# Designing a minibinder against bacterial holo-[acyl-carrier-protein] synthase

The target is bacterial holo-[acyl-carrier-protein] synthase.

Target sequence: MILGIGSDIVHVPRIARAMEKPRFLARVYTPGERAYAQGRRAGAAASFAARFAGKEAVLKAFGTGLRDGTLRDIEILPDALGAPQVTLAGRFAERAAKLGVAKIWMTLSHEREYATAYCVLEGQR

Starting minibinder: SNSDANISKEALAAMIAAAIGMLKVLLEKQKKDPDDPEIQRYIAAQLKALSQLLSLKNPSEESRKEGLAMMEKVVKANDDPELRAIYEKVKAQ

Computed backbone of the complex, before any changes:
């Protein structure tokens, strides 16, 4: 059963410019996300932009906005096969439990100067 | 992404339908403003996203048919060799 769907598209240079500000990365991304994306070297801005689009797609899929949560409560990291896996903490974990979310599906893509994400919240039935 | 092989068919169909809907909106905006380079860039990004969704393991035949039809529309409207190459690659799969 599909409980929600969201998508977002982010201009990569916007994220590259935001990365120049002190503490932007720490306010938006988990330590794990920062370690992963910075390890991409020249691809770091694209990796951060894709995760930014991913977090926005999660917000849209829930339909509730941030409210009392933060973007760090939505962690997007690759699994062993490289697929983006979404881990929720705090208020988003509580919202997912209340809605009966069994699985969070995510795709990330990058073309030219744009990163795109799709998110689907799936219940057990 | 080469690692999205285990997405459920239902979730993948929902993502493909959303990508098709976004491209429909962008094509309508393009008809009203055919030379706007931002619309052209958004179309390219969304076509790439749709191509990746269709390249994942086992989209339904309906989703693949609808996705390819939308890609063909985009390519016919935009005379862009890079977009045509993306379409031809997915069509051949």
């Amino acid at each position: 059963m599909i409980l929600g769907i969201g998508s977002d598209i982010v201009h990569v240079p916007r994220i590259a410019r935001a990365m120049e500000k002190p503490r932007f990365l720490a306010r938006v991304y988990t330590p794990g996300e920062r370690a992963y994306a910075q390890g991409r070297r020249a691809g770091a801005a694209a990796s951060f932009a894709a995760r930014f689009a991913g977090k926005e797609a999660v917000l849209k899929a829930f339909g509730t906005g941030l409210r009392d949560g933060t973007l760090r409560d939505i962690e997007i990291l690759p699994d062993a096969l490289g697929a983006p896996q979404v881990t929720l903490a705090g208020r988003f974990a509580e919202r997912a439990a209340k809605l009966g979310v069994a699985k969070i599906w995510m795709t990330l893509s990058h073309e030219r100067e744009y990163a795109t994400a799709y998110c689907v919240l799936e219940g057990q039935r | 992404s080469n690692s999205d092989a285990n997405i459920s068919k239902e979730a993948l169909a929902a993502m493909i339908a959303a990508a098709i809907g976004m491209l429909k909106v962008l094509l309508e905006k393009q008809k009203k403003d055919p030379d706007d380079p931002e619309i052209q860039r958004y179309i390219a990004a969304q076509l790439k996203a749709l191509s990746q969704l269709l390249s994942l393991k086992n989209p339904s035949e309906e989703s693949r048919k609808e996705g390819l039809a939308m890609m063909e529309k985009v390519v016919k409207a935009n005379d862009d060799p890079e977009l045509r190459a993306i379409y031809e690659k997915v069509k051949a799969q």

Every structure and outcome here is a computational prediction, and nothing said about binding has been measured.

## E10R, E38L and E82R

Replacing three binder glutamates with E10R, E38L and E82R gives a variant that ranks lower than the starting design. E10 and E82 each sit near a target glutamate, E122 and E111 respectively, so arginine looks reasonable on charge alone. But E10 also rests against the target's I2, E82 forms a salt bridge with its R112, and neither arginine finds a stable partner. In helix 2, L38 trades a hydrogen bond with the target's Y114 for contact with R112. The binder docks differently, and no single edit can be blamed.

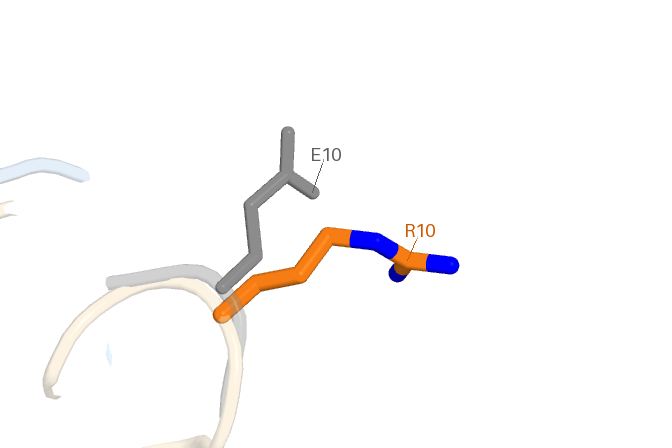
E10R with the old binder laid onto the new pose, the old side chain gray and the new one orange; target residues, blue in the close-ups, are too distant to be drawn here. Dashes in these pictures mark polar contacts in a single prediction; the description keeps to bonds found in a majority of the models.

## A49F

A49F also ranks below the starting design. The alanine, in helix 2, lies against T116 on a target strand, and with phenylalanine the binder can no longer be placed reliably. I suspect there is too little room for a ring between helix and strand.

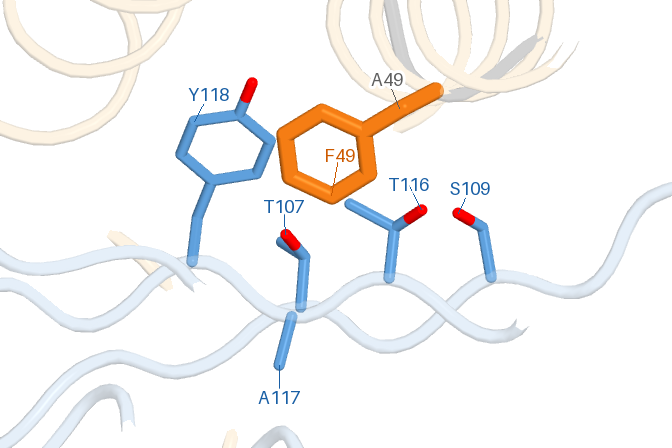
A49F laid onto the earlier pose, beside target T107, S109, T116 and Y118.

## N2E, S3V and A5P

With N2E, S3V and A5P in the binder's N-terminal loop, the variant ranks far higher and becomes the running best. Previously N2 and S3 only graze the target near L81, and A5 has no lasting contact. Now E2 lies against the target's L108 and hydrogen-bonds to it backbone to backbone, V3 meets T107, and P5 brushes A83. The binder's unchanged D4 also settles against the target's A83 and W105.

The tail appears to have docked along the edge of a strand. Valine favors an extended backbone and proline restricts its motion, so both could help, but the credit belongs to the three edits together.

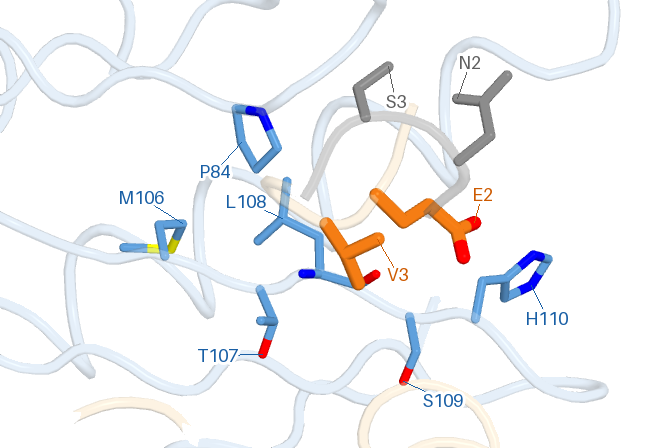
N2E and S3V with the old binder laid onto the new pose, near target P84, M106, T107, L108 and S109.

## P5I and S8H

The pair P5I and S8H ranks far lower than the running best. In the binder's loop, P5 makes light contact with the target's A83, while S8 lies against W105 and hydrogen-bonds to E122. The variant has no dependable docking. Losing proline's rigidity or crowding the serine's site with a ring could each account for that.

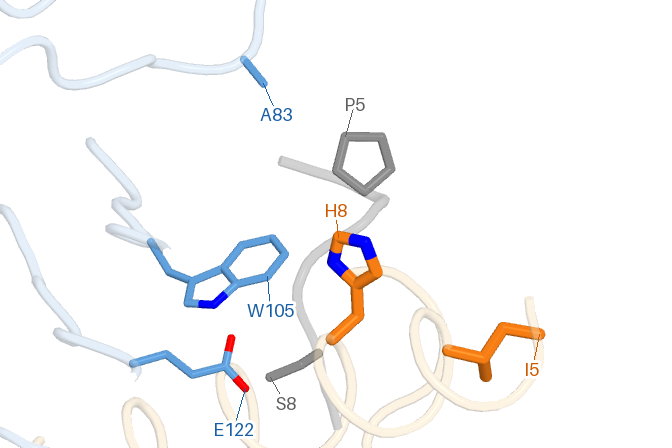
S8H and P5I with target A83, W105 and E122.

## P5A, I7V and E10K

Combining P5A, I7V and E10K ranks far lower, too. The binder shifts to another pose, in which A5 loses the touch on the target's A83 and K10 loses the contact with I2. Where the binder's I7 leaned on the target's W105, the shorter valine lies by I2 and E122. The loop's fit around the tryptophan may be what suffers, though the edits are not separated.

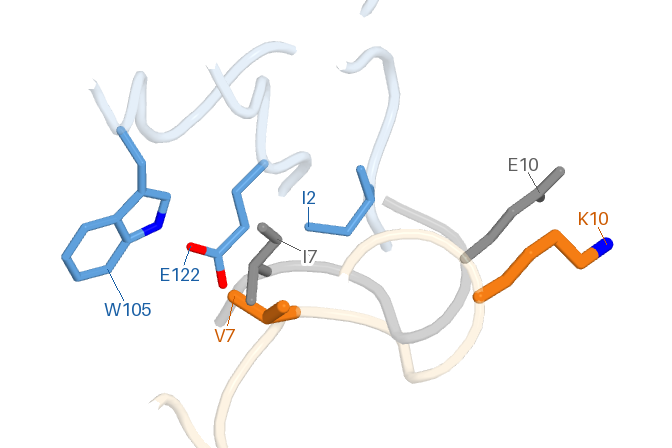
I7V and E10K with the old binder laid onto the new pose, beside target I2, W105 and E122.

## E2F, D4E and S8V

Another large drop in rank follows E2F, D4E and S8V. In the running best, the binder's E2 pairs with the backbone of the target's L108, D4 contacts A83 and W105 and hydrogen-bonds to Q85, and S8 bonds to E122. The variant yields no trustworthy pose. Valine cannot supply serine's hydroxyl, and the longer or bulkier side chains at 2 and 4 may disturb the tail's fit.

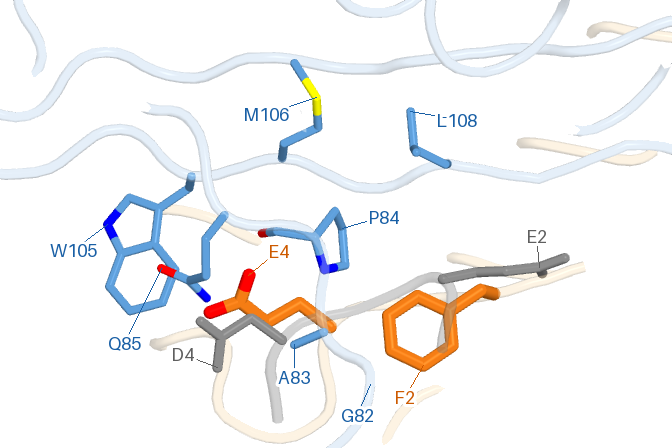
E2F and D4E among target A83, P84, Q85, W105, M106 and L108.

## M22E

On its own, M22E ranks higher and is carried forward. The methionine, in helix 1, only skims the target's Y118, whereas the glutamate hydrogen-bonds to the target's S7. The likely benefit is that a greasy side chain with little to do gives way to one that suits a nearby hydroxyl.

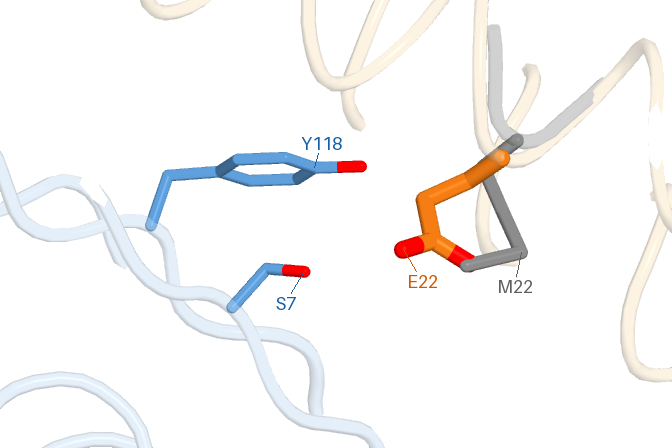
M22E with target S7 and Y118.

## Y42K and P59V

Y42K with P59V ranks higher again, making this the running best. In helix 2, K42 lies against the target's I9 and Y114 just as the tyrosine did, since lysine's long aliphatic stem can cover nonpolar surface. Loop position 59 has no persistent target contact before or after. Elsewhere, the binder's S1 gains the target's S109 and its R41 gains R112, while its A49 eases away from T116. These shifts do not clearly explain the gain or say which edit produces it.

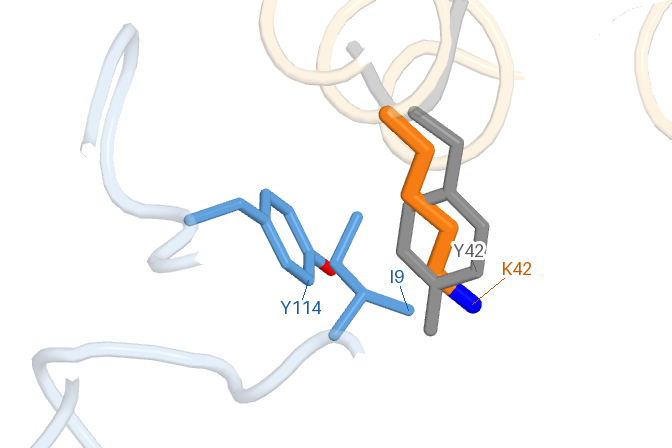
Y42K with target I9 and Y114.

## L53S

L53S leaves the rank about where it was and is not kept. Shortening this helix 2 side chain removes its contact with the target's T107, and the binder's M15 loses touch with the target's C119. Both contacts seem dispensable here.

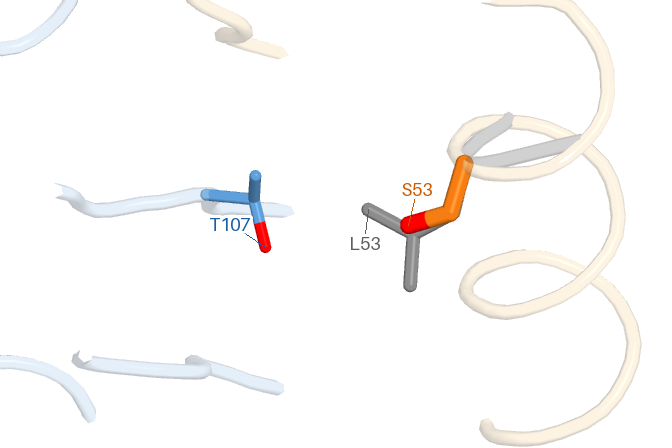
L53S with target T107.

## A18K and E82N

The variant carrying A18K and E82N ranks roughly level with the running best, which stays. In helix 1, K18 retains the alanine's contacts with the target's I5 and Y118 and reaches S7 as well. In helix 4, N82 escapes the like charge of the target's E111 but gives up the salt bridge to R112. The binder's S1 and R41 also lose their newly gained contacts. Gains and losses may cancel, or all may be small.

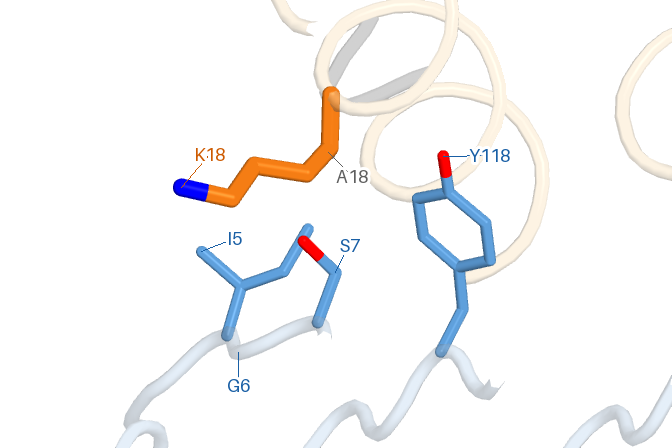
A18K with target I5, G6, S7 and Y118.

## E38V and Q52A

Little changes in rank with E38V and Q52A, and neither is adopted. Both remove hydrogen bonds from helix 2, E38's to the target's Y114 and Q52's to its S109. Meanwhile the binder's S1 picks up a bond to S109, and its D4 one to Q85. The tail may be compensating, or the lost bonds may be worth little.

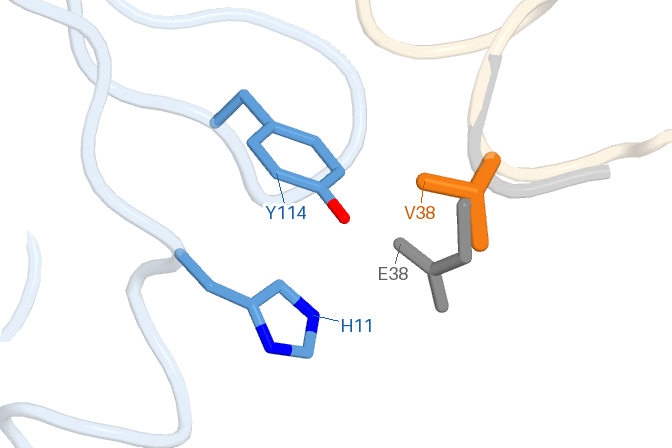
E38V with target H11 and Y114.

## E10D

E10D ranks about the same, so the glutamate stays. The shorter aspartate in helix 1 no longer reaches the target's M1 and I2, and remains near the like-charged E122. That packing apparently contributes little.

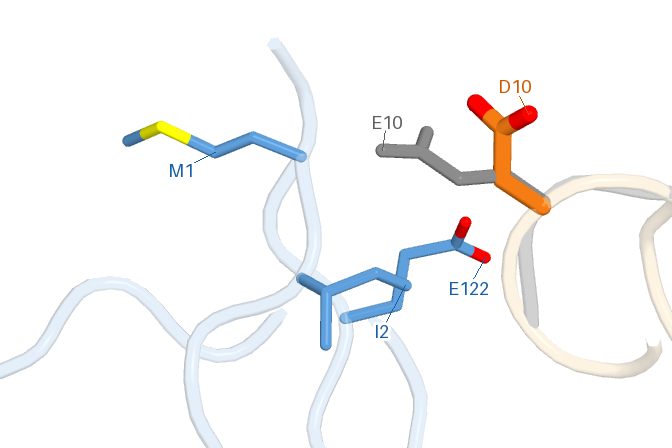
E10D with target M1, I2 and E122.

## I7R and A49D

Together, I7R and A49D rank far lower. They replace the binder's isoleucine against the target's W105 and its alanine lying close to S109, T116 and Y118, and no reliable complex emerges. Each puts a charge where a nonpolar side chain faced the target, so either could be costly.

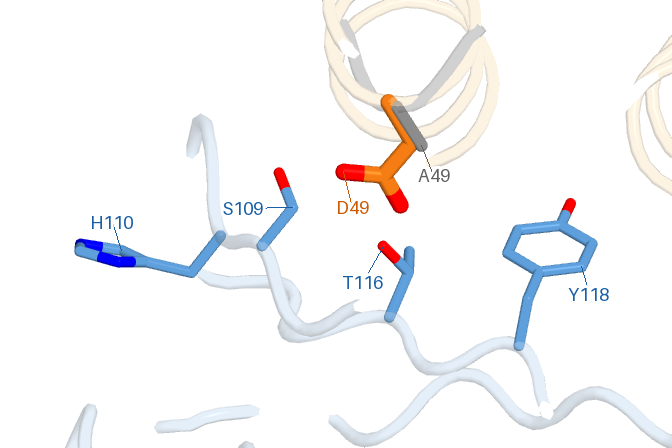
A49D laid onto the earlier pose, near target S109, H110, T116 and Y118.

## L83K

The rank holds steady with L83K, which is not retained. The helix 4 leucine only grazes the target's R112, and the lysine makes no lasting contact. The binder's R41 and A44 also slip off R112, and its S1 off S109, suggesting that these contacts are peripheral.

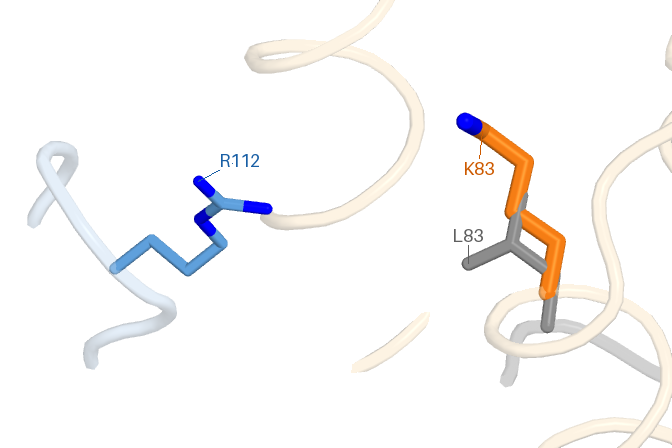
L83K with target R112.

## E10K and E82R

Reversing two charges with E10K and E82R leaves the variant on a par with the running best, which stands. The binder's K10 only brushes the target's I2 and E122, while R82 faces the like charge of R112, its former salt-bridge partner. The binder's D80 loses its own bridge to R112, but its R41 gains one to the target's E113.

The charges here seem able to rearrange at little cost. That also makes P5A or I7V a likelier cause than E10K of their joint failure, although the background has changed since then.

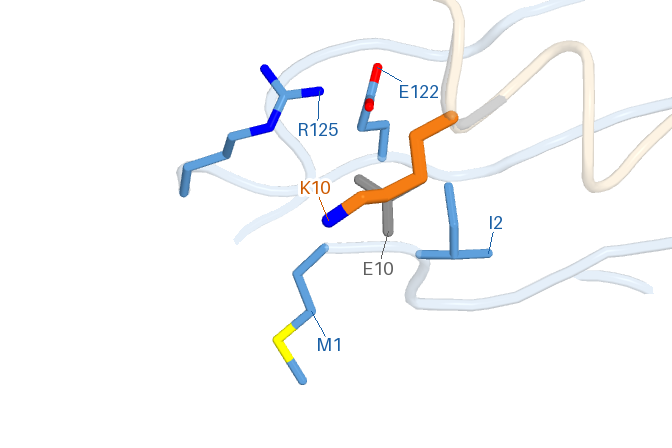
E10K with target M1, I2, E122 and R125.

## A14I, A49V and L53Q

The set A14I, A49V and L53Q ranks lower. In helix 1, I14 makes fuller contact with the target's I2 and I5, and in helix 2, V49 does the same with T116 and Y118. Q53 leaves the target's T107 and just reaches Y118. However, the binder's E22 loses its hydrogen bond to the target's S7, and the binder's S1 and E10 lose contacts too.

The larger side chains may prop the helices away from the target. That would fit the other substitutions at 49, though this variant does not isolate it.

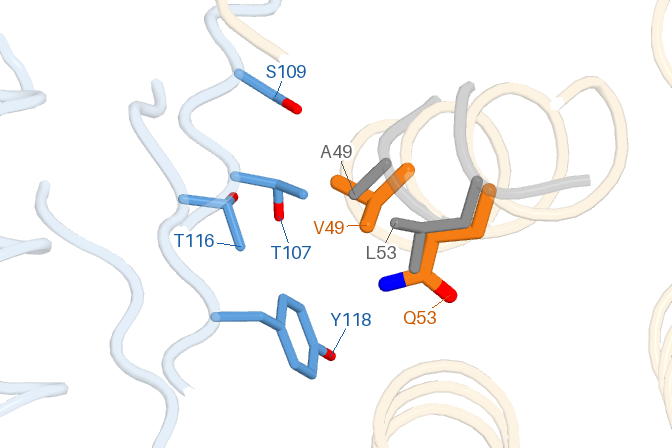
A49V and L53Q with target T107, S109, T116 and Y118.

## I7R

By itself, I7R ranks far lower than the running best. The arginine still lies against the target's W105 and even adds a hydrogen bond to the backbone of M106. The binder's D4 gains a bond to the target's Q85, and its E10 loses M1. These contacts do not explain so large a fall. Perhaps the site needs isoleucine's particular shape and nonpolar bulk, which would also fit the poor showing of the valine variant. I7R alone could therefore account for the drop seen with A49D.

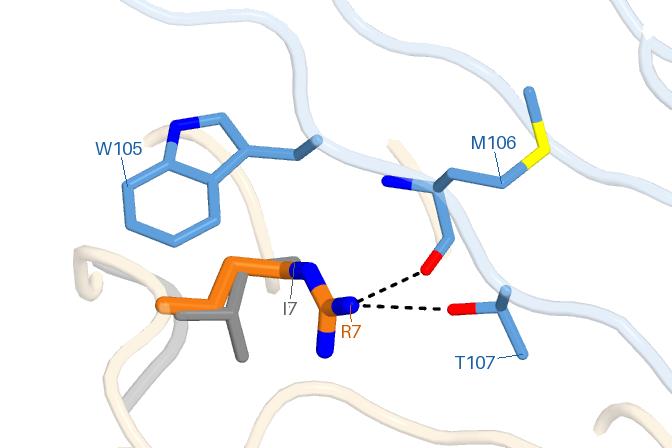
I7R with target W105, M106 and T107.

## K48H

K48H makes no real difference to the rank and is left out. Histidine in helix 2 lies against the target's E111 as the lysine did, so a full positive charge seems unnecessary there.

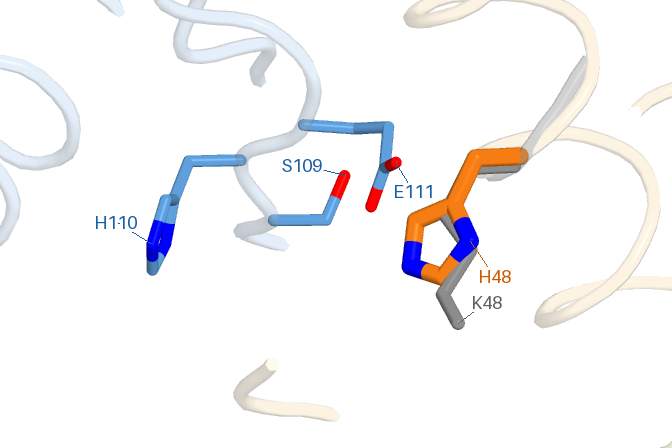
K48H with target S109, H110 and E111.

## A19L

With A19L, the variant ranks neither higher nor lower. The leucine in helix 1 keeps the alanine's contact with the target's Y118, and the binder's E38 and Q46 gain packing against Y114 and Y118 respectively. Against that, the binder's M15 loses C119 and its E22 loses the bond to the target's S7. The bulk is accommodated without net benefit, and the alanine stays.

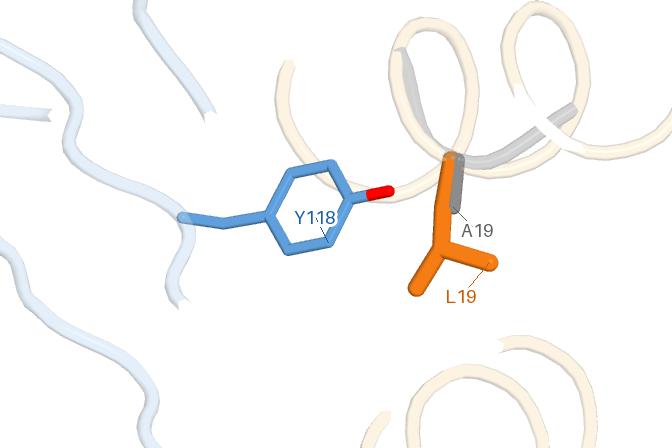
A19L with target Y118.

## What this target wants from a binder

The best design overall carries N2E, S3V, A5P, M22E, Y42K and P59V. It ranks far higher than the start, and its interface is predicted with confidence.

Final sequence: SEVDPNISKEALAAMIAAAIGELKVLLEKQKKDPDDPEIQRKIAAQLKALSQLLSLKNVSEESRKEGLAMMEKVVKANDDPELRAIYEKVKAQ

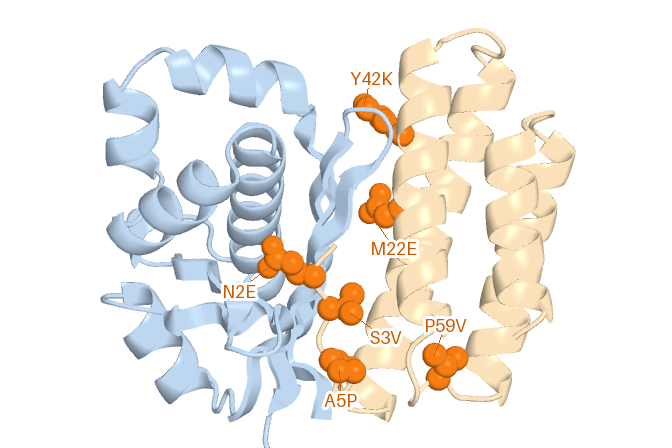
The final complex, with the target pale blue, the binder pale orange and the side chains that differ from the start as orange spheres.

The predictions favor a binder that lays two helices across the target's strands and runs its N-terminal tail along L108. The largest gain comes with E2, V3 and P5 as a group. In the final model, the binder's E2 pairs with the L108 backbone and forms a salt bridge with the target's R51. The binder's D4 and I7 flank the target's W105, and its S8 hydrogen-bonds to E122. Isoleucine at 7 and a small hydroxyl at 8 look worth preserving, although only position 7 is tested alone.

In helix 1, the binder's A11 and M15 cover the nonpolar patch around the target's W105 and V120, though neither is varied. A polar partner for the target's S7, here E22, is favored over methionine. In helix 2, the models favor a small residue at 49 and accept lysine's long stem at 42 against the target's I9 and Y114.

Binder positions 10, 18, 19, 38, 48, 52, 53, 82 and 83 each tolerate some change, but adding contacts or reversing charges there brings no predicted gain. The things to avoid are arginine at 7, bulk at 49 and reworking the docked tail, since every further variant that alters it ranks far lower.